# A nanobody against a bacterial HNH nuclease domain

The target is a bacterial HNH nuclease domain-containing protein, possibly just one domain of it.

Target sequence: MSYSNETIQRVWNKATIVAGYDSSLWRQDQCGAWIYRHSYGLTSEHGWELDHITPKSKGGSDLLSNLRALHWQNNRSKSDGRLVCVVP

Starting nanobody: EVQLVESGGGLVQPGGSLRLSCAASGYTISNYLMGWYRQAPGKGREFVAAISDRGRTNYADSVKGRFTISRDNSKNTVYLQMNSLRAEDTAVYYCAALIGSGPGELYWGQGTQVTVSS

Modelled complex:
Amino acid sequence: MSYSNETIQRVWNKATIVAGYDSSLWRQDQCGAWIYRHSYGLTSEHGWELDHITPKSKGGSDLLSNLRALHWQNNRSKSDGRLVCVVP
Amino acid sequence: EVQLVESGGGLVQPGGSLRLSCAASGYTISNYLMGWYRQAPGKGREFVAAISDRGRTNYADSVKGRFTISRDNSKNTVYLQMNSLRAEDTAVYYCAALIGSGPGELYWGQGTQVTVSS
Repeated sequence: MSYSNETIQRVWNKATIVAGYDSSLWRQDQCGAWIYRHSYGLTSEHGWELDHITPKSKGGSDLLSNLRALHWQNNRSKSDGRLVCVVP
Repeated sequence: EVQLVESGGGLVQPGGSLRLSCAASGYTISNYLMGWYRQAPGKGREFVAAISDRGRTNYADSVKGRFTISRDNSKNTVYLQMNSLRAEDTAVYYCAALIGSGPGELYWGQGTQVTVSS
């Protein structure tokens, strides 16, 4: 899927801020995995992707409320549409 | 010690091209995400492009389709090919390396000036 940079930034802004780290560059997904803002869409160590909280196949929307940032390994390890944290 | 040295900047007319190079020493870039940032006078530092260890790339919208980041691991060097240059591309361009586990550290070069002017 292709998202606008504005949407990518808005979803980034929902990710967990960690005190002591620059929140414009470093945040954590809901599994506690570190993600780097400019590794969006990459499978590098801190790469991350946009994920539909409710999958589109199950009627999930593209609204910001239904989008989250996930480390790429957490996003790709989901079982039956459910998040299974594999990183950290 | 990690050192990043940028080169290839200069004065160019609008529509012109430049190729920036970033030579790394003190470590091998082959395993790291590398990138380019730029800073125009009076403005904050802006992301330009990134390339992963596996060669996948990310670009700022303002440069997509005009700029190409690449890496040559055998020369321990990252490049930025800049085509169709515009006045708004005028900035100091910095090479950056993301090094470390967990939240890593960004290592920066000293920068190279690019000026796009008639």

The target's site comprises strand residues W26, W34 and Y36, helical N5, and loop residues Y21 and H38 through H46. Numbering is sequential along each chain and follows no antibody scheme. All structures and binding effects here are computed, not measured.

Initially, the nanobody's CDR3 residues L98, P103 and L106 lie against target aromatics. Its framework Y37, F47 and D61 meet target Y36, H38 and N5, and its CDR2 N58 hydrogen-bonds to the target backbone. Mutations always refer to the nanobody.

## Step 1. CDR1 and CDR3

Together, L to K at position 33, G to T at 100, P to G at 103 and G to L at 104 are predicted to fall far behind the starting design. The variant has no reliable pose. Removing P103 from target Y21, W26 and W34 may cost nonpolar contact, but no mutation is isolated.

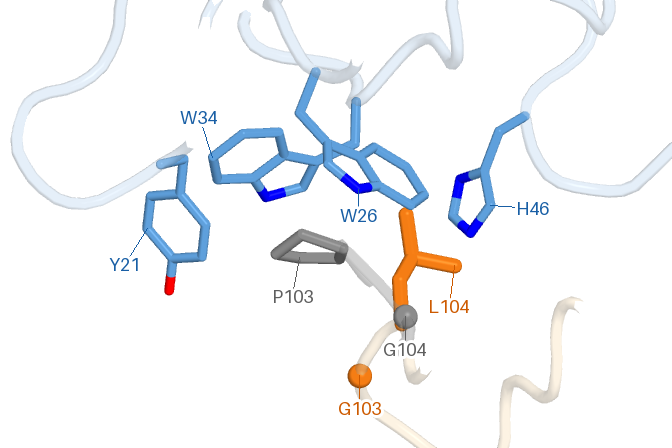
P to G at 103 and G to L at 104, overlaid on the earlier pose near target Y21, W26 and W34, with old side chains gray, new ones orange and target residues blue. Here and below, any dashes link polar atoms that lie close in one sampled model; the text counts only contacts that most of the models share.

## Step 2. Positions 33 and 103

The predicted effect of L to F at position 33 with P to N at 103 is strongly detrimental. Binding geometry becomes uncertain. Polar asparagine plausibly suits the target's aromatic cluster poorly, though the pair cannot be separated here.

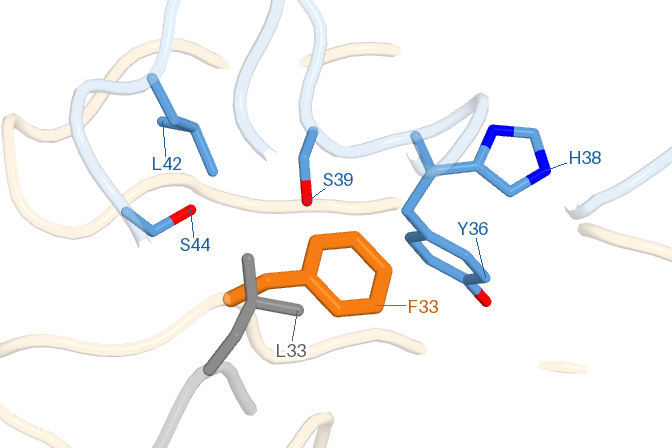
L to F at 33, near target Y36, S39 and L42.

## Step 3. Position 106

The variant with L to F at position 106 is expected to bind worse. L106 rests against target Y36, whereas the variant finds no dependable placement. A rigid ring may fit badly where leucine sits.

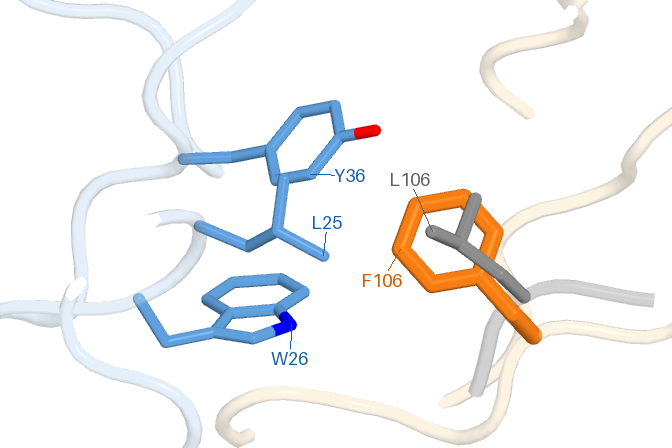
L to F at 106, near target L25, W26 and Y36.

## Step 4. Positions 53 and 101

With D to S at position 53 and S to Y at 101, the starting design remains the better predicted binder. The original residues only graze target S44 and E45, respectively, which does not explain why the pose becomes uncertain.

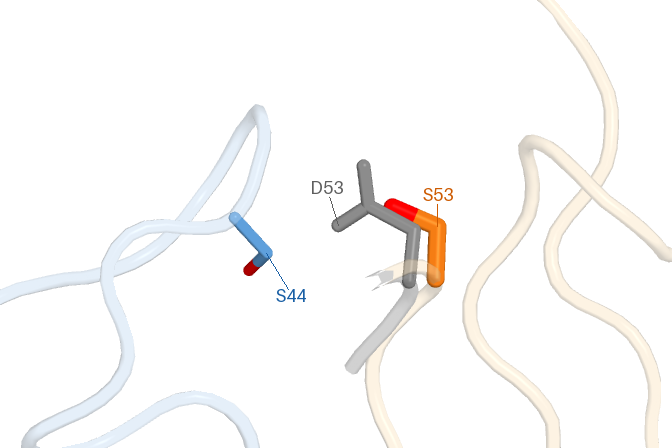
D to S at 53, near target S44.

## Step 5. CDR1 and CDR3

Swapping in L to F at position 33, L to D at 98, G to K at 100 and G to E at 102 should weaken predicted binding. No clear pose emerges. One possible cause is the carboxylate replacing L98, since burying charge against target W26 and Y36 is costly.

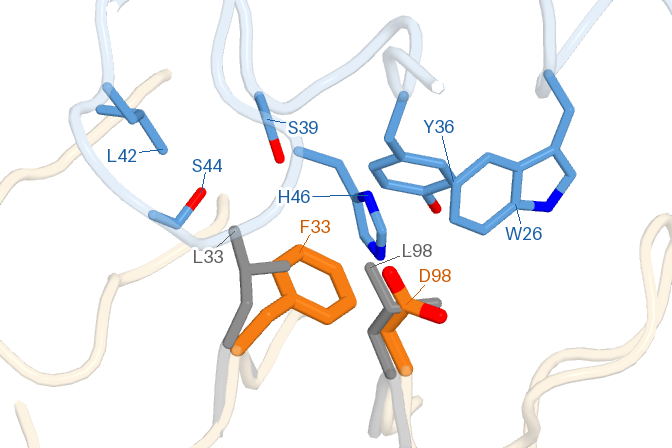
L to D at 98 and L to F at 33, overlaid on the earlier pose near target W26, Y36 and L42.

## Step 6. CDR2 and CDR3

Combining D to Y at position 53, L to T at 98, S to D at 101 and G to P at 104 puts predicted binding behind the starting design. The geometry is unresolved. Threonine offers target W26 and Y36 less nonpolar surface, and aspartate could repel target E45.

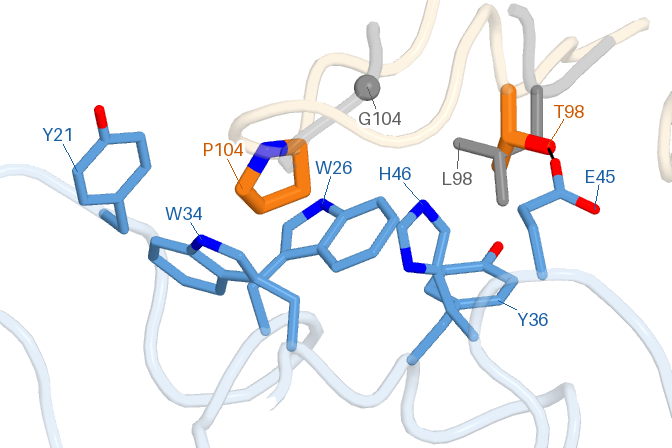
L to T at 98 and G to P at 104, near target W26, Y36 and H46.

## Step 7. Position 102

The modelled effect of G to K at position 102 is neutral, and it is not kept. Glycine brushes target W26 and H46, and lysine brushes only H46. The long side chain apparently finds room but no useful partner.

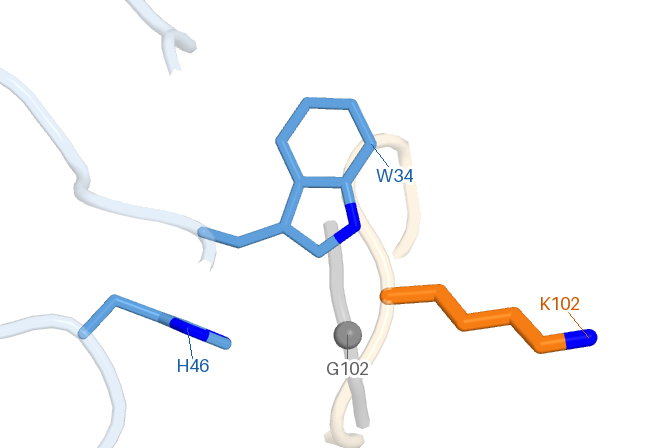
G to K at 102, near target W34 and H46.

## Step 8. CDR3

A variant with L to E at position 98, S to K at 101, G to L at 102 and L to V at 106 is predicted to bind worse. It cannot be placed reliably. Both leucines touching target Y36 are replaced, which may outweigh any attraction between lysine and target E45.

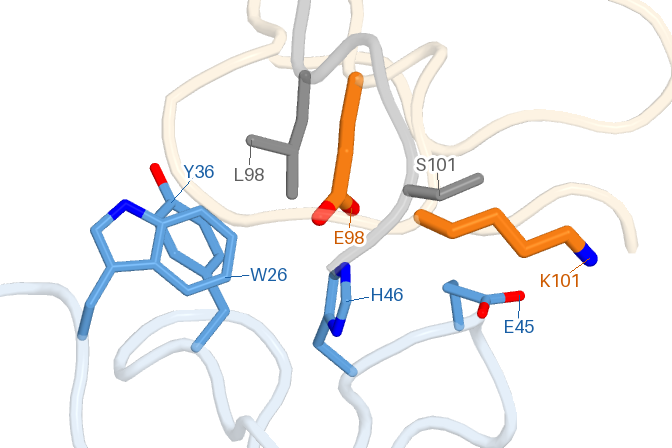
L to E at 98 and S to K at 101, near target W26, Y36 and E45.

## Step 9. All three CDRs

Given L to Y at position 33, N to L at 58, L to T at 98 and L to I at 106, the starting design is still predicted to bind better. No trustworthy pose results. Among several possible causes, leucine cannot reproduce N58's side-chain hydrogen bonding to the backbone of target H38 and Y40.

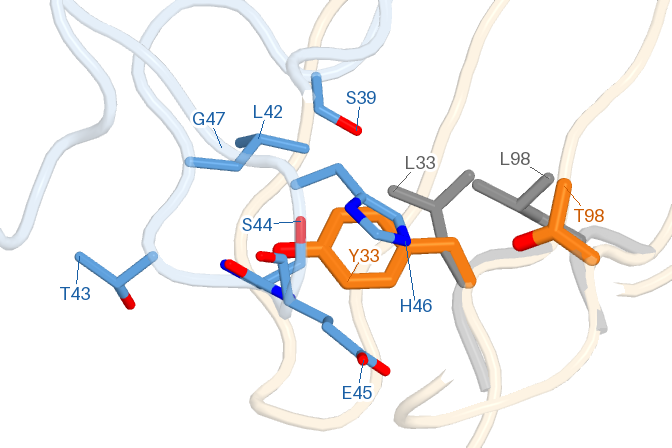
L to Y at 33 and L to T at 98, overlaid on the earlier pose near target S39, L42 and H46.

## Step 10. Position 103

Swapping in P to V at position 103 leaves an equally good predicted binder, so proline stays. Valine contacts the same target Y21, W26 and W34, suggesting that nonpolar surface matters more than proline's rigidity.

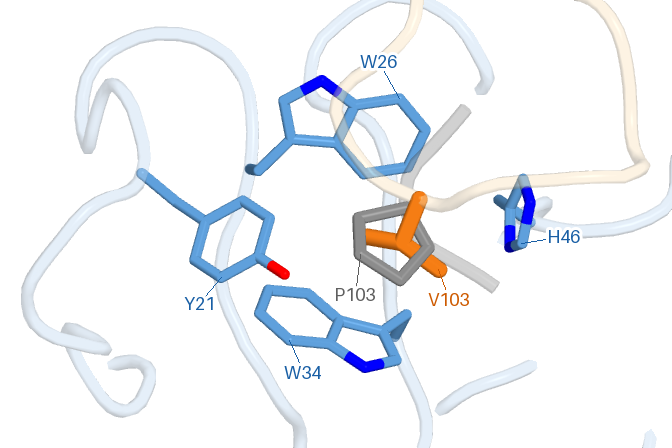
P to V at 103, near target Y21, W26 and W34.

## Step 11. CDR2 and CDR3

The set of S to E at position 52, N to Y at 58, G to L at 102 and G to N at 104 is predicted to trail the starting design by far. Its placement is uncertain. N58's amide is removed, and larger residues could crowd the target loop or restrict CDR3.

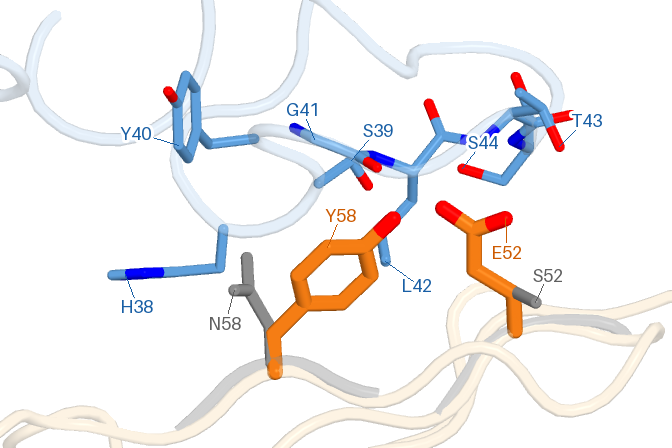
N to Y at 58 and S to E at 52, overlaid on the earlier pose near target H38, Y40 and L42.

## Step 12. All three CDRs

The predicted effect of T to S at position 28, L to F at 33, S to D at 52 and S to R at 101 is strongly favorable. All four carry forward in the best design so far.

Where L33 merely grazed the target, F33 lies against its Y36, S39 and L42. S52 only brushed target L42, whereas D52 presses against it and hydrogen-bonds to the side chain and backbone of target T43. A broad ring and a short acceptor seem to complement this partly nonpolar, partly polar loop.

Nanobody R56 also gains contact with target T43, while N58 loses its bond to target Y40. R101 lightly touches target E45 and H46, and position 28 has no steady contact before or after. No mutation earns sole credit, and F33 also appears in the poorer variants of steps 2 and 5.

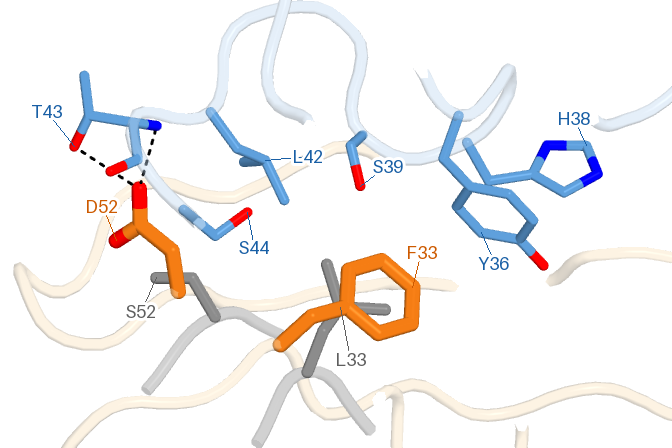
L to F at 33 and S to D at 52, near target Y36, S39, L42 and T43.

## Step 13. CDR2 and CDR3

The variant with D to N at position 52, N to T at 58, G to L at 100 and G to R at 102 is expected to bind far worse than the best design so far. It lacks a credible pose. Altering the partners of both target T43 and the target H38 backbone may undo the hold on that loop.

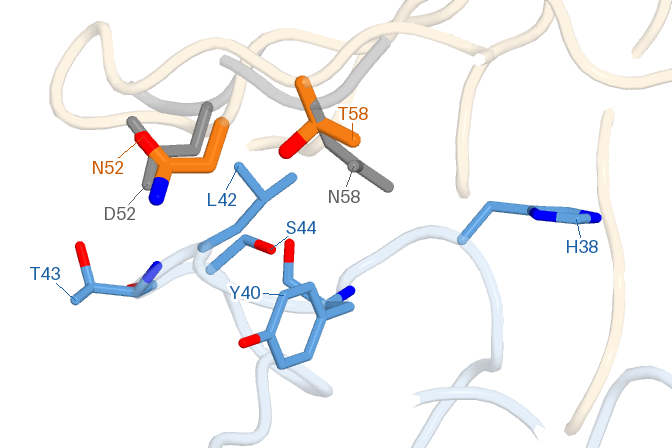
D to N at 52 and N to T at 58, overlaid on the earlier pose near target H38 and T43.

## Step 14. Position 31

With N to G at position 31, the best design so far is outperformed in predicted binding, and glycine is kept. Neither residue steadily touches the target, so contacts do not explain the gain. Glycine might ease CDR1's conformation.

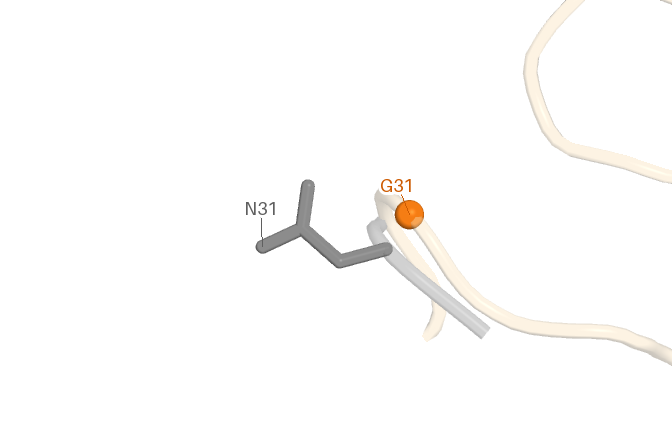
N to G at 31, with no target residue close enough to draw.

## Step 15. Positions 54 and 105

Swapping in R to G at position 54 and E to K at 105 gives a stronger predicted binder, and both are kept. R54's hydrogen bond to target T43 disappears, and neither new residue makes steady contact. In CDR3, the backbones of G102 and G104 gain bonds to target W34 and H46, respectively, while R101's backbone loses one to H46. The benefit may come indirectly, through a reseated loop.

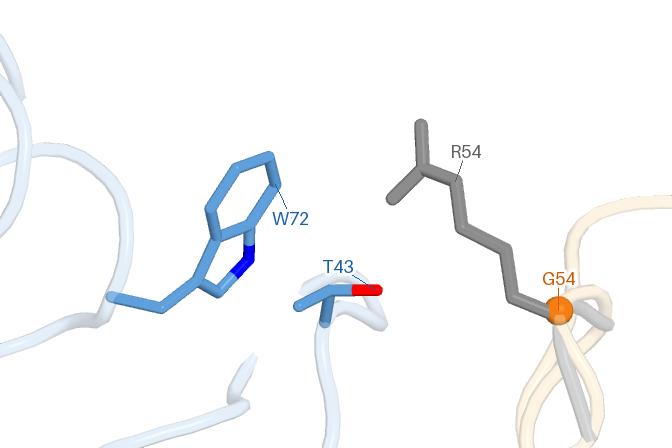
R to G at 54, with target T43 and W72.

## Step 16. Position 102

Changing G to N at position 102 should leave predicted binding level with the best design so far, so glycine stays. The backbone bond to target W34 gives way to light contact with target Y21 and W34. The bond to target H46 passes from the nanobody's G104 to P103, suggesting that CDR3 can adjust.

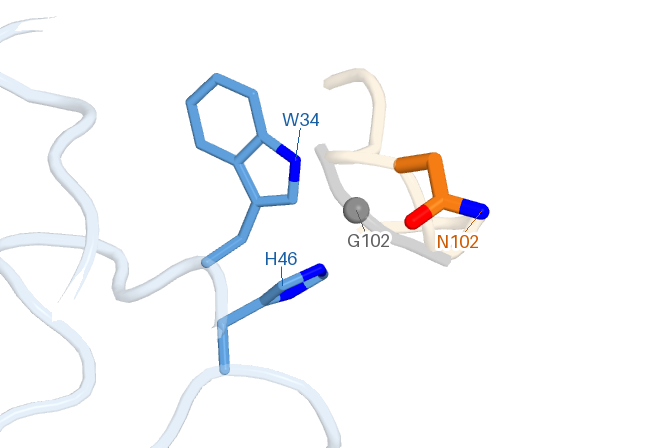
G to N at 102, near target W34 and H46.

## Step 17. Position 51

The computed effect of I to M at position 51 is neutral, and isoleucine remains. Both nonpolar residues only skim target L42, so methionine's reach apparently adds little.

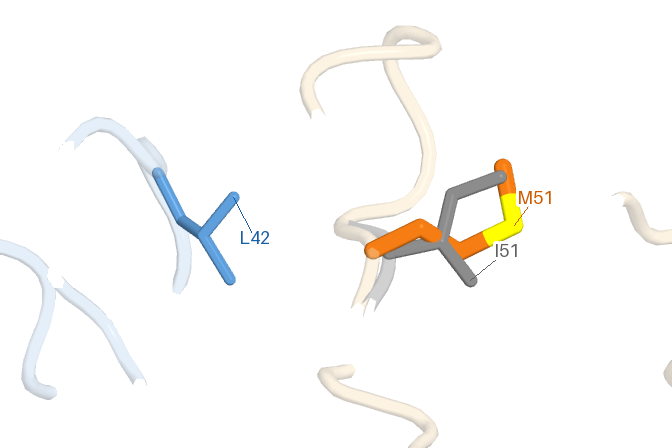
I to M at 51, near target L42.

## Step 18. Position 103

The variant with P to F at position 103 is predicted to bind about the same and is not adopted. Phenylalanine meets target Y21, W26 and W34, as proline does. The nanobody's G102 backbone bond moves from target W34 to H46, and its Y37 loses contact with target H38. The larger ring seems to bring adjustment without net gain.

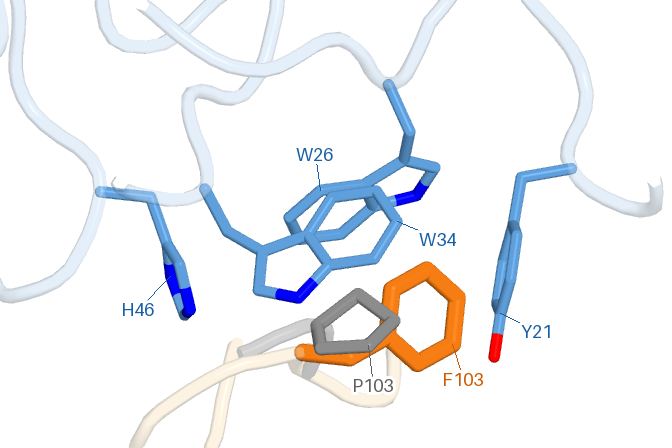
P to F at 103, near target Y21, W26 and W34.

## The final design

The best design overall comes from step 15 and includes the mutations of steps 12 and 14. It is predicted to bind far better than the start, with a confidently modelled interface.

Final nanobody: EVQLVESGGGLVQPGGSLRLSCAASGYSISGYFMGWYRQAPGKGREFVAAIDDGGRTNYADSVKGRFTISRDNSKNTVYLQMNSLRAEDTAVYYCAALIGRGPGKLYWGQGTQVTVSS

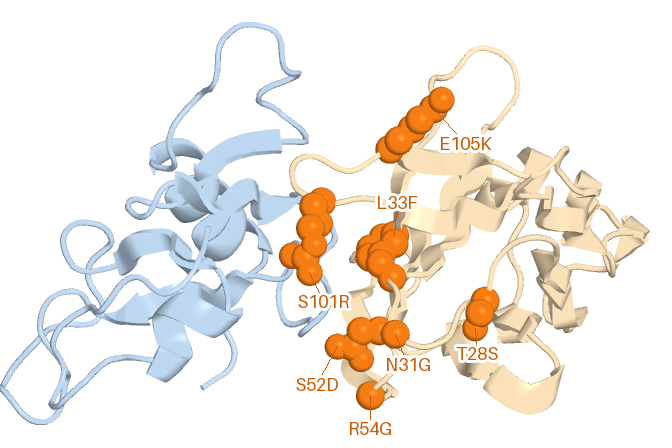
The final complex, with target pale blue, nanobody pale orange and side chains differing from the start as orange spheres.

## What this target wants

The predictions favor nonpolar side chains against the target's aromatics: nanobody L98 on W26 and Y36, L106 on Y36, and proline, valine or phenylalanine at 103 on Y21, W26 and W34. Nanobody position 102 tolerates lysine or asparagine without benefit.

Along the target loop, they favor the combination of nanobody F33 against Y36, S39 and L42, D52 bonding to T43, N58 bonding to the H38 backbone, and R101, which forms a salt bridge with E45 in the final model. The nanobody's R56, Y37, F47 and D61 complete the interface. Away from direct contact, G31 and the pair G54 and K105 are favored.

The clearest mutation to avoid is L to F at position 106. Polar residues at 98, glycine or asparagine at 103, and replacements for N58 also accompany weaker predicted binding, but only alongside other mutations, so those cautions are less certain.